# Changing a nanobody against a Helicobacter DUF448 protein

A glutamate sits among the isoleucines and leucines of one helix in the DUF448 domain-containing protein from Helicobacter. This charged residue in greasy company marks our target site, which also takes in a second helix and nearby strands and loops. The binder is a nanobody, with recognition loops called CDR1, CDR2 and CDR3.

Target sequence, possibly one domain of the protein: MLEVKIYNSFKFASLKTQRMCVVCRQKYLQSTMMRLCVKNEKIEVFCGFGRSFYLCKECADKPKSVERILKSRKLNTQENQIQLKEIITLWQYQSKNLH

Starting nanobody: QVKLEESGGGLVQAGRSLRLSCAASEHLLSIYAMGWFRQAPGKERESVAVISYLGDSTSYADSVKGRFTISRDNAKKTLYLQMNSLKPEDTAVYYCAAKYITRGEYDSWGQGTQVTVSS

Modelled complex:
Amino acid sequence: MLEVKIYNSFKFASLKTQRMCVVCRQKYLQSTMMRLCVKNEKIEVFCGFGRSFYLCKECADKPKSVERILKSRKLNTQENQIQLKEIITLWQYQSKNLH
Amino acid sequence: QVKLEESGGGLVQAGRSLRLSCAASEHLLSIYAMGWFRQAPGKERESVAVISYLGDSTSYADSVKGRFTISRDNAKKTLYLQMNSLKPEDTAVYYCAAKYITRGEYDSWGQGTQVTVSS
Repeated sequence: MLEVKIYNSFKFASLKTQRMCVVCRQKYLQSTMMRLCVKNEKIEVFCGFGRSFYLCKECADKPKSVERILKSRKLNTQENQIQLKEIITLWQYQSKNLH
Repeated sequence: QVKLEESGGGLVQAGRSLRLSCAASEHLLSIYAMGWFRQAPGKERESVAVISYLGDSTSYADSVKGRFTISRDNAKKTLYLQMNSLKPEDTAVYYCAAKYITRGEYDSWGQGTQVTVSS
């Protein structure tokens, strides 16, 4: 079962700190958002180090959010589109099954 | 880590087709993105094609678009590369690779299979 690896991928979230979603620019509790980073020009889930950015639940549901995030970082390749969409899908699945 | 084993390489004439297969270990594919990479002598390894963990999204290197097709069968734990209209410049060792979908870098690699395209 792969639930432990999925859980660990998202565990770097603060329970009390607010951060701004990079798409809608509204503030939410960090624990309610995806925390992402860029390494070697690729999008990934934050691994505990370096600069990160956040995507809220509502914007994760919007197809345009992927393109907005990638264009703003000059990473709008098809591989990064697939990567970010897969991360979002995993987050949404995990959120539904934890509640 | 995923154990990966490629097969289907060989010597083929330019213009012909070849199909590569990659068998994965038994416990894996539902959360792994996969891809085919290749390395020609004296060159760096390059991405050829990648496929999402559900198989519903793909991306190809420009040099192979329209000629190569990546696919996966998660029930059979197998990744495929259909290579049509082969050219001598497609000559390389082809590697199967996998990564967790949360990571950017591929961390599981097969041993490679040689594809040689003669003119």

All structures and binding outcomes here are computed by a model, not measured. Residues are numbered sequentially along each chain, without an antibody numbering scheme.

At the start, the binder's CDR1 touches target L2, and CDR2 lies along target Q78, E79, I82 and E86. CDR3 reaches both helices and the strand carrying target E44 and V45. Each candidate is compared with the parent sequence, meaning the best design so far. Changes always refer to binder residues.

## Y53G

What happens when CDR2 trades a tyrosine for glycine, which has no side chain?

Result: Computed binding goes up. Binder Y53 packs on target E86 and hydrogen-bonds to it through the backbone. Glycine keeps that bond without the packing, while binder T58 loses its backbone bond to target Q78. Lost contacts do not explain a gain, but glycine may let the loop settle with less strain. Y53G joins the parent sequence.

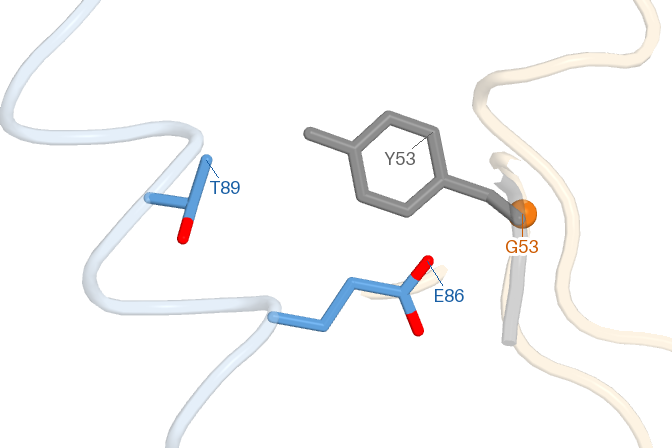
Y53G beside target E86 and T89, with the old side chain gray, the new residue orange and target residues blue. In every panel, a dashed line is a polar contact in that particular model; the text counts only contacts that most of the models share.

## E26D

Does shortening an acidic side chain in CDR1 matter?

Result: Computed binding holds about level. Binder E26 only grazes target L2, and aspartate makes no lasting contact, so there seems little to lose here. The parent sequence stays.

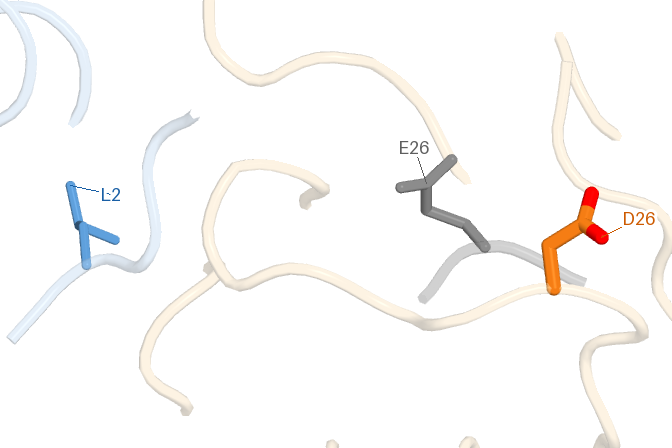
E26D near target L2.

## S52N and G53L

How does CDR2 respond to asparagine and leucine at these neighboring positions?

Result: Computed binding goes down sharply. In the parent sequence, binder S52 packs on target E86 and G53 bonds to it through the backbone. The model cannot place the candidate reliably, so its contacts are unknown. Added bulk may crowd the helix, though either change could be responsible. Neither is kept.

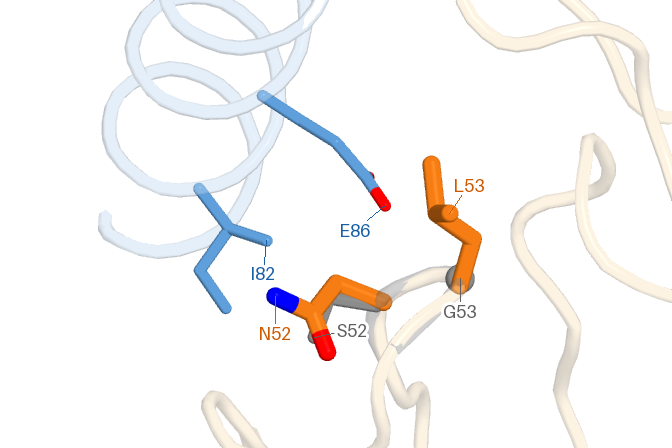
S52N and G53L overlaid on the parent's pose, with target I82 and E86.

## I101L and T102V

What follows when CDR3 takes two replacements of similar size to the originals?

Result: Computed binding goes down steeply, leaving no dependable pose. Binder I101 packs on target E86 and L90, while T102 packs on S9 and V45 and pairs backbones with V45. Leucine moves a branch and valine removes a hydroxyl, either of which might upset a close fit. Both are discarded.

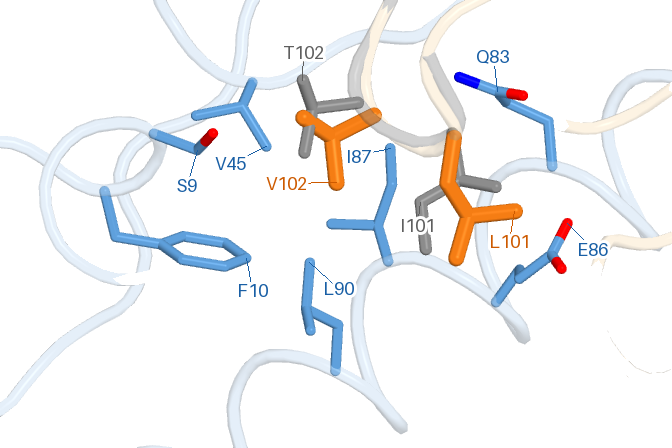
I101L and T102V overlaid on the parent's pose, with target S9, V45, E86 and L90.

## I31V and Y32F

What does trimming a methyl group and a hydroxyl from CDR1 do?

Result: Computed binding goes down by a wide margin. Binder I31 rests on target I6 in the parent sequence, and Y32 brushes K5. The candidate's placement is uncertain. Valine may fall short of the helix, or the hydroxyl may support the loop, but this pair cannot separate those ideas. It is set aside.

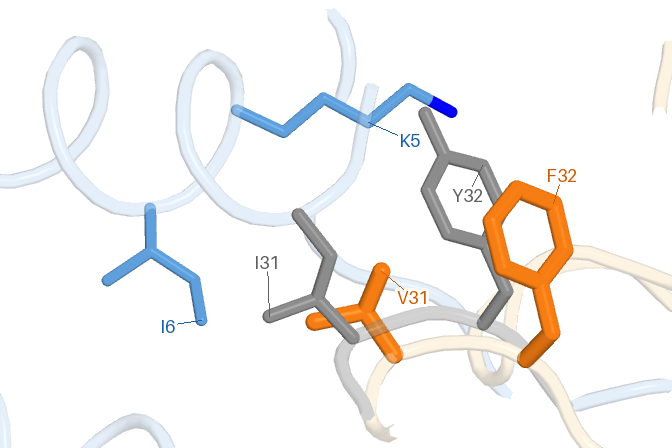
I31V and Y32F near target K5 and I6.

## L28E and L54F

What comes of replacing a CDR1 leucine with glutamate and a CDR2 leucine with phenylalanine?

Result: Computed binding goes up. Binder E28 packs on target L2, as the leucine does. Where binder L54 hardly reaches target E86, F54 packs on E86 and T89 and adds a backbone hydrogen bond to E86. Binder I31 also gains packing on target L2 and K5, and T58 recovers its bond to Q78.

The broad ring plausibly covers the helix better, but neither change is tested alone, so the credit belongs to the pair. Both enter the parent sequence.

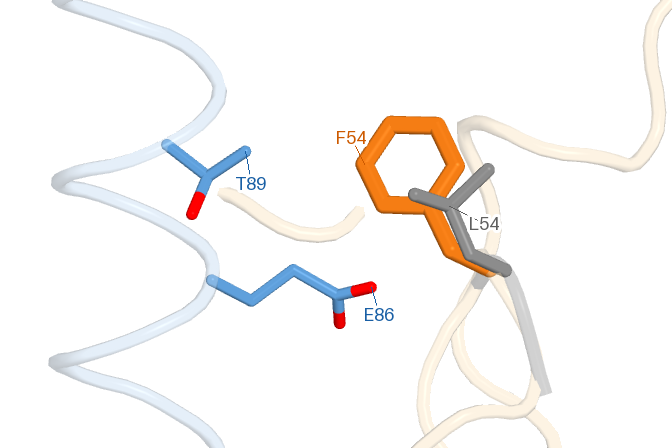
L54F beside target E86 and T89.

## T102R

How does a long, positive arginine fare in the middle of CDR3?

Result: Computed binding goes down heavily, and no trustworthy pose emerges. Binder T102 nestles against target V45, their backbones hydrogen-bonded. Arginine may be too large and too charged for this spot beside a hydrophobic side chain. Threonine stays.

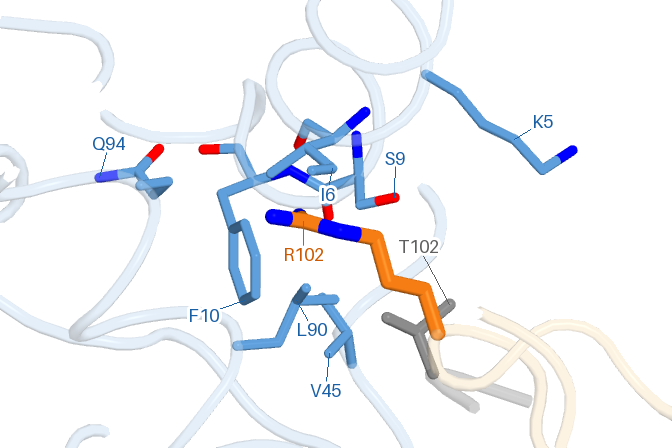
T102R overlaid on the parent's pose, with target S9, F10, V45 and L90.

## S52N and T102V

What if asparagine in CDR2 is combined with valine in CDR3?

Result: Computed binding goes down sharply, with the arrangement unresolved. Binder S52 now only skims target I82 and E86, while T102 holds V45. Each change has already appeared in an unfavorable pair, but neither appears alone, so the cause remains open. The parent sequence stands.

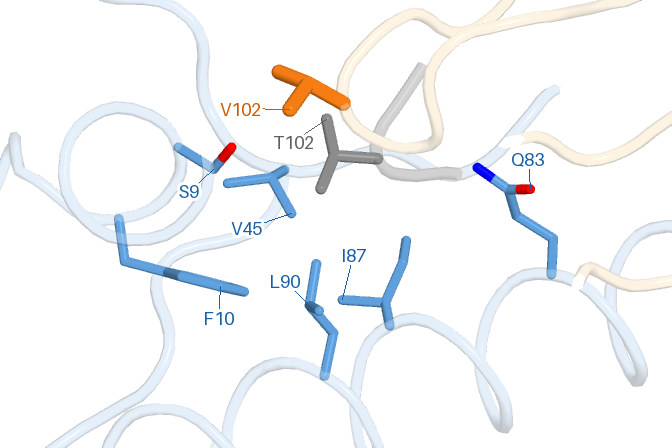
T102V overlaid on the parent's pose, with target S9, V45 and I87.

## Y32W and S52K

What is the effect of a larger ring in CDR1 together with a lysine in CDR2?

Result: Computed binding goes down a long way. Binder Y32 lightly touches target K5, and S52 lightly touches I82 and E86. Lysine could in principle pair with E86, but the model finds no convincing pose. Light contact need not mean spare room, and either replacement may be too big. Neither is adopted.

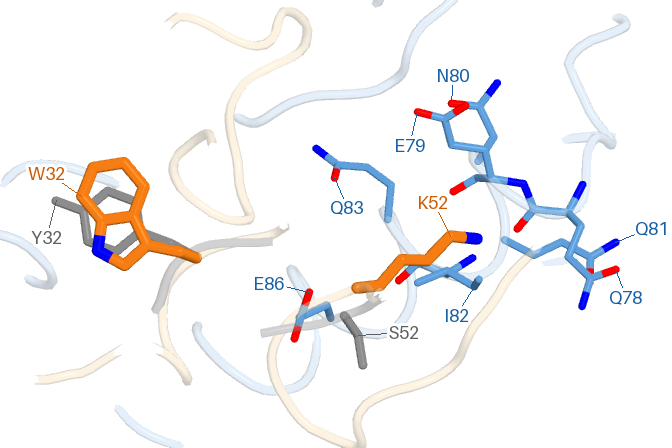
Y32W and S52K overlaid on the parent's pose, with target I82, Q83 and E86.

## Y100I and Y106R

What happens when two CDR3 tyrosines become isoleucine and arginine?

Result: Computed binding goes down steeply, and the pose becomes uncertain. Binder Y100 packs on target K5 and S9 and hydrogen-bonds to S9, whereas Y106 has no stable target contact. Isoleucine cannot make that side-chain bond, although the arginine may also contribute to the drop. Both tyrosines remain.

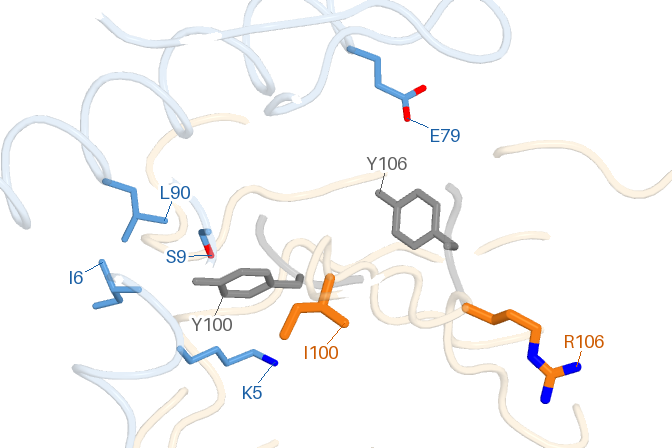
Y100I and Y106R overlaid on the parent's pose, with target K5, S9 and E79.

## Y100F

What if position 100 keeps its ring and gives up just the hydroxyl?

Result: Computed binding goes down sharply. Phenylalanine could in principle pack on target K5 and S9 as tyrosine does, yet no reliable pose appears. This points to the hydroxyl, probably through its bond to S9, which isoleucine also lacks. Tyrosine is retained.

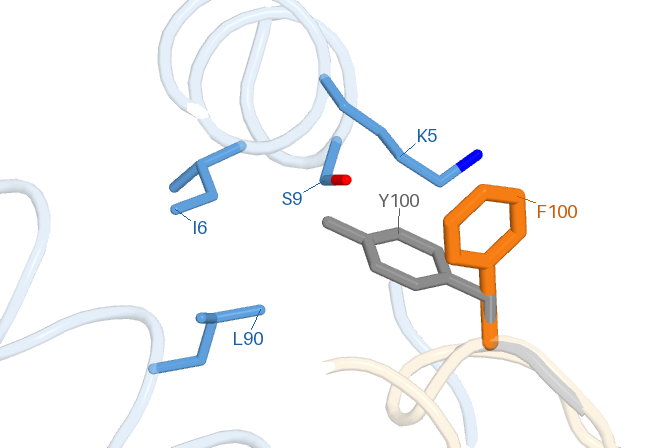
Y100F overlaid on the parent's pose, with target K5, I6 and S9.

## S52I

How does a branched, hydrophobic residue do at position 52?

Result: Computed binding goes down greatly, without a settled pose. Binder S52 makes only glancing contact with target I82 and E86. Isoleucine, asparagine and lysine differ in chemistry but all exceed serine in size, so limited space is a reasonable inference. Serine stays.

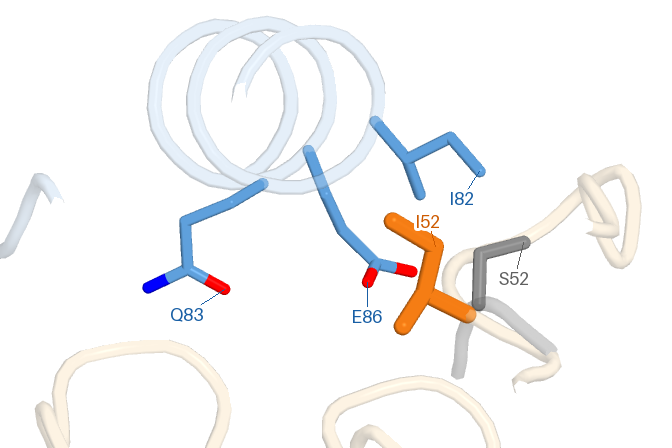
S52I overlaid on the parent's pose, with target I82, Q83 and E86.

## R103S

What does swapping CDR3's arginine for a small, polar serine do?

Result: Computed binding goes down heavily, and the candidate cannot be placed with confidence. Binder R103 forms a salt bridge with target E44, bonds to the backbone of V45, and uses its own backbone to bond to Q83. Serine lacks the charge and reach that probably secure the loop to this strand. The change is dropped.

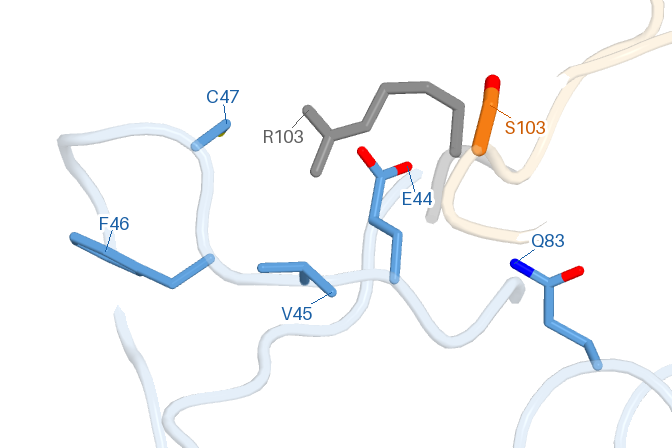
R103S near target E44, V45 and Q83.

## Y106T

Does it matter if this CDR3 tyrosine alone becomes threonine?

Result: Computed binding goes down sharply, with no credible pose. Binder Y106 has no persistent target contact, so the contacts do not explain this. Its ring may brace CDR3, a role that arginine might also fail to fill. The parent sequence is kept.

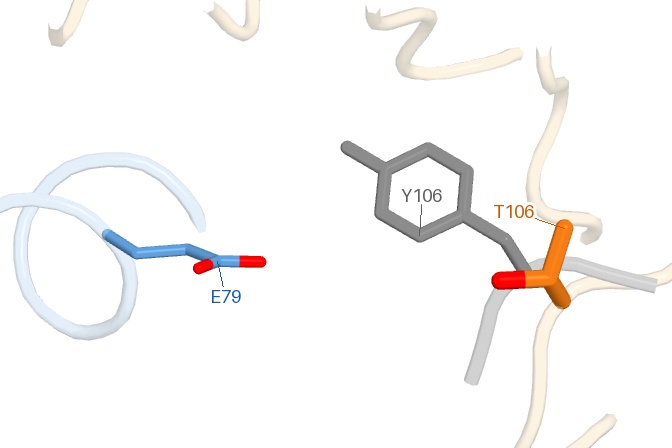
Y106T overlaid on the parent's pose, with target E79.

## I101F

How does an aromatic ring fare in place of CDR3's isoleucine?

Result: Computed binding goes down steeply, and the model settles on no clear pose. Binder I101 fits against target E86 and L90 while its backbone bonds to Q83. Phenylalanine is hydrophobic too, but its shape may displace that backbone. Isoleucine remains.

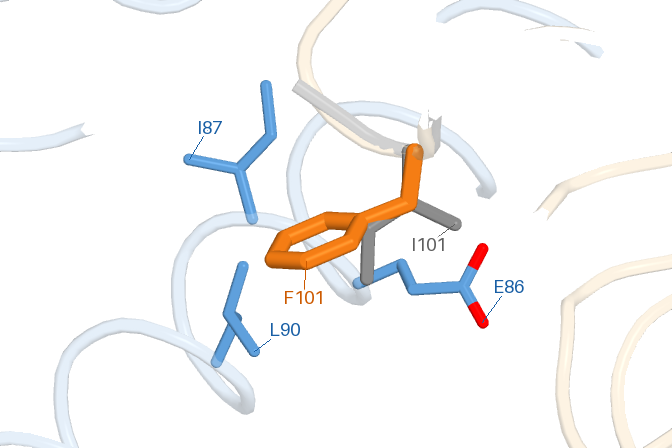
I101F overlaid on the parent's pose, with target E86, I87 and L90.

## T102L and G104N

What follows from placing leucine and asparagine on either side of binder R103?

Result: Computed binding goes down by a large amount, leaving the new contacts unknown. Binder T102 and G104 use their backbones to bond to target V45 and E44, respectively. Larger side chains could distort this stretch, though the two effects cannot be separated. Neither change carries forward.

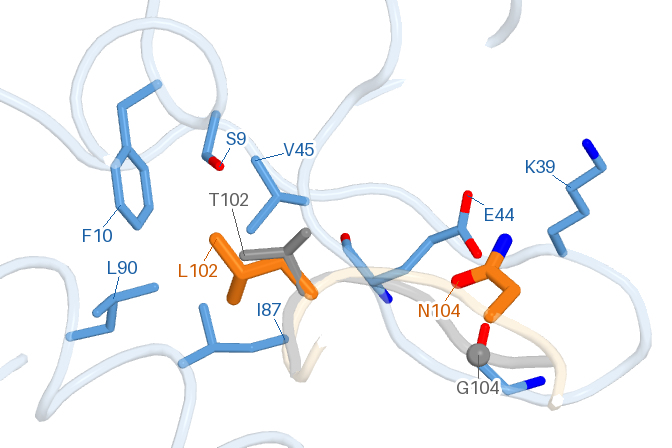
T102L and G104N overlaid on the parent's pose, with target K42, E44 and V45.

## S59F

What happens when serine 59 in CDR2 becomes phenylalanine?

Result: Computed binding is essentially unchanged. Binder S59 packs on target Q78, while F59 reaches both Q78 and E79, and binder F54 gains contact with L90. Covering these polar residues at position 59 may offer little net benefit. The parent sequence stays.

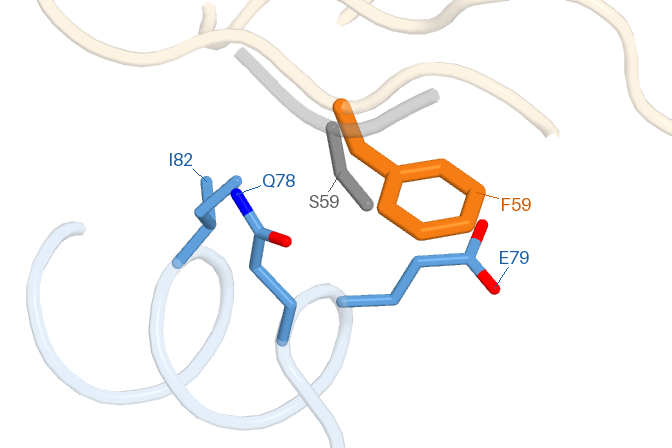
S59F near target Q78, E79 and I82.

## I101L

What does leucine, an isomer of isoleucine, do at position 101 by itself?

Result: Computed binding goes down sharply, again without a dependable pose. Size and hydrophobicity are preserved, so the fit of binder I101 against target E86 and L90 probably depends on where the side chain branches. This change could account for the earlier drop alongside T102V, although that does not clear the valine. It is not kept.

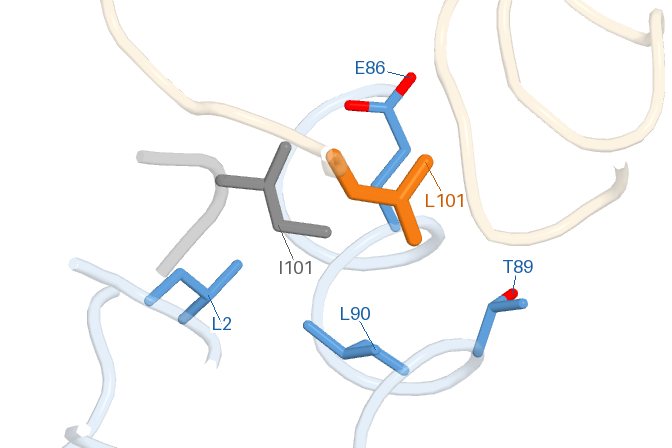
I101L near target E86, T89 and L90.

## What this target wants from a binder

The best design carries L28E, Y53G and L54F. Its computed binding is far above that of the starting nanobody, and its predicted interface is moderately confident.

Final nanobody: QVKLEESGGGLVQAGRSLRLSCAASEHELSIYAMGWFRQAPGKERESVAVISGFGDSTSYADSVKGRFTISRDNAKKTLYLQMNSLKPEDTAVYYCAAKYITRGEYDSWGQGTQVTVSS

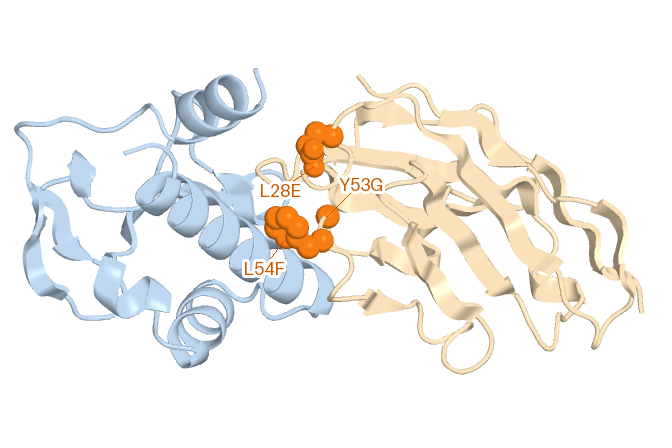
The final complex, with the target pale blue, the binder pale orange and side chains that differ from the start as orange spheres.

The predictions favor keeping the binder's CDR3 intact. They prefer a hydroxyl-bearing ring at 100 for target S9, isoleucine at 101 against E86 and L90, compact threonine at 102 beside V45, and arginine at 103 for E44. Binder K99 bonds to target Q83, G104 to E44, and E105 to N40, with a salt bridge to K42, though none of these is tested alone.

In CDR2, the predictions favor small residues at 52 and 53, followed by phenylalanine at 54 over target E86 and T89. That ring is supported only together with binder E28, which joins I31 in packing on target L2. Positions 26 and 59 tolerate the replacements tried, with no clear gain.

The predictions argue against adding bulk at 52 or 102, removing the charge at 103, or replacing Y106 simply because it lacks a steady target contact. Even swaps as modest as Y100F and I101L are best avoided, since both carry a large predicted cost in binding.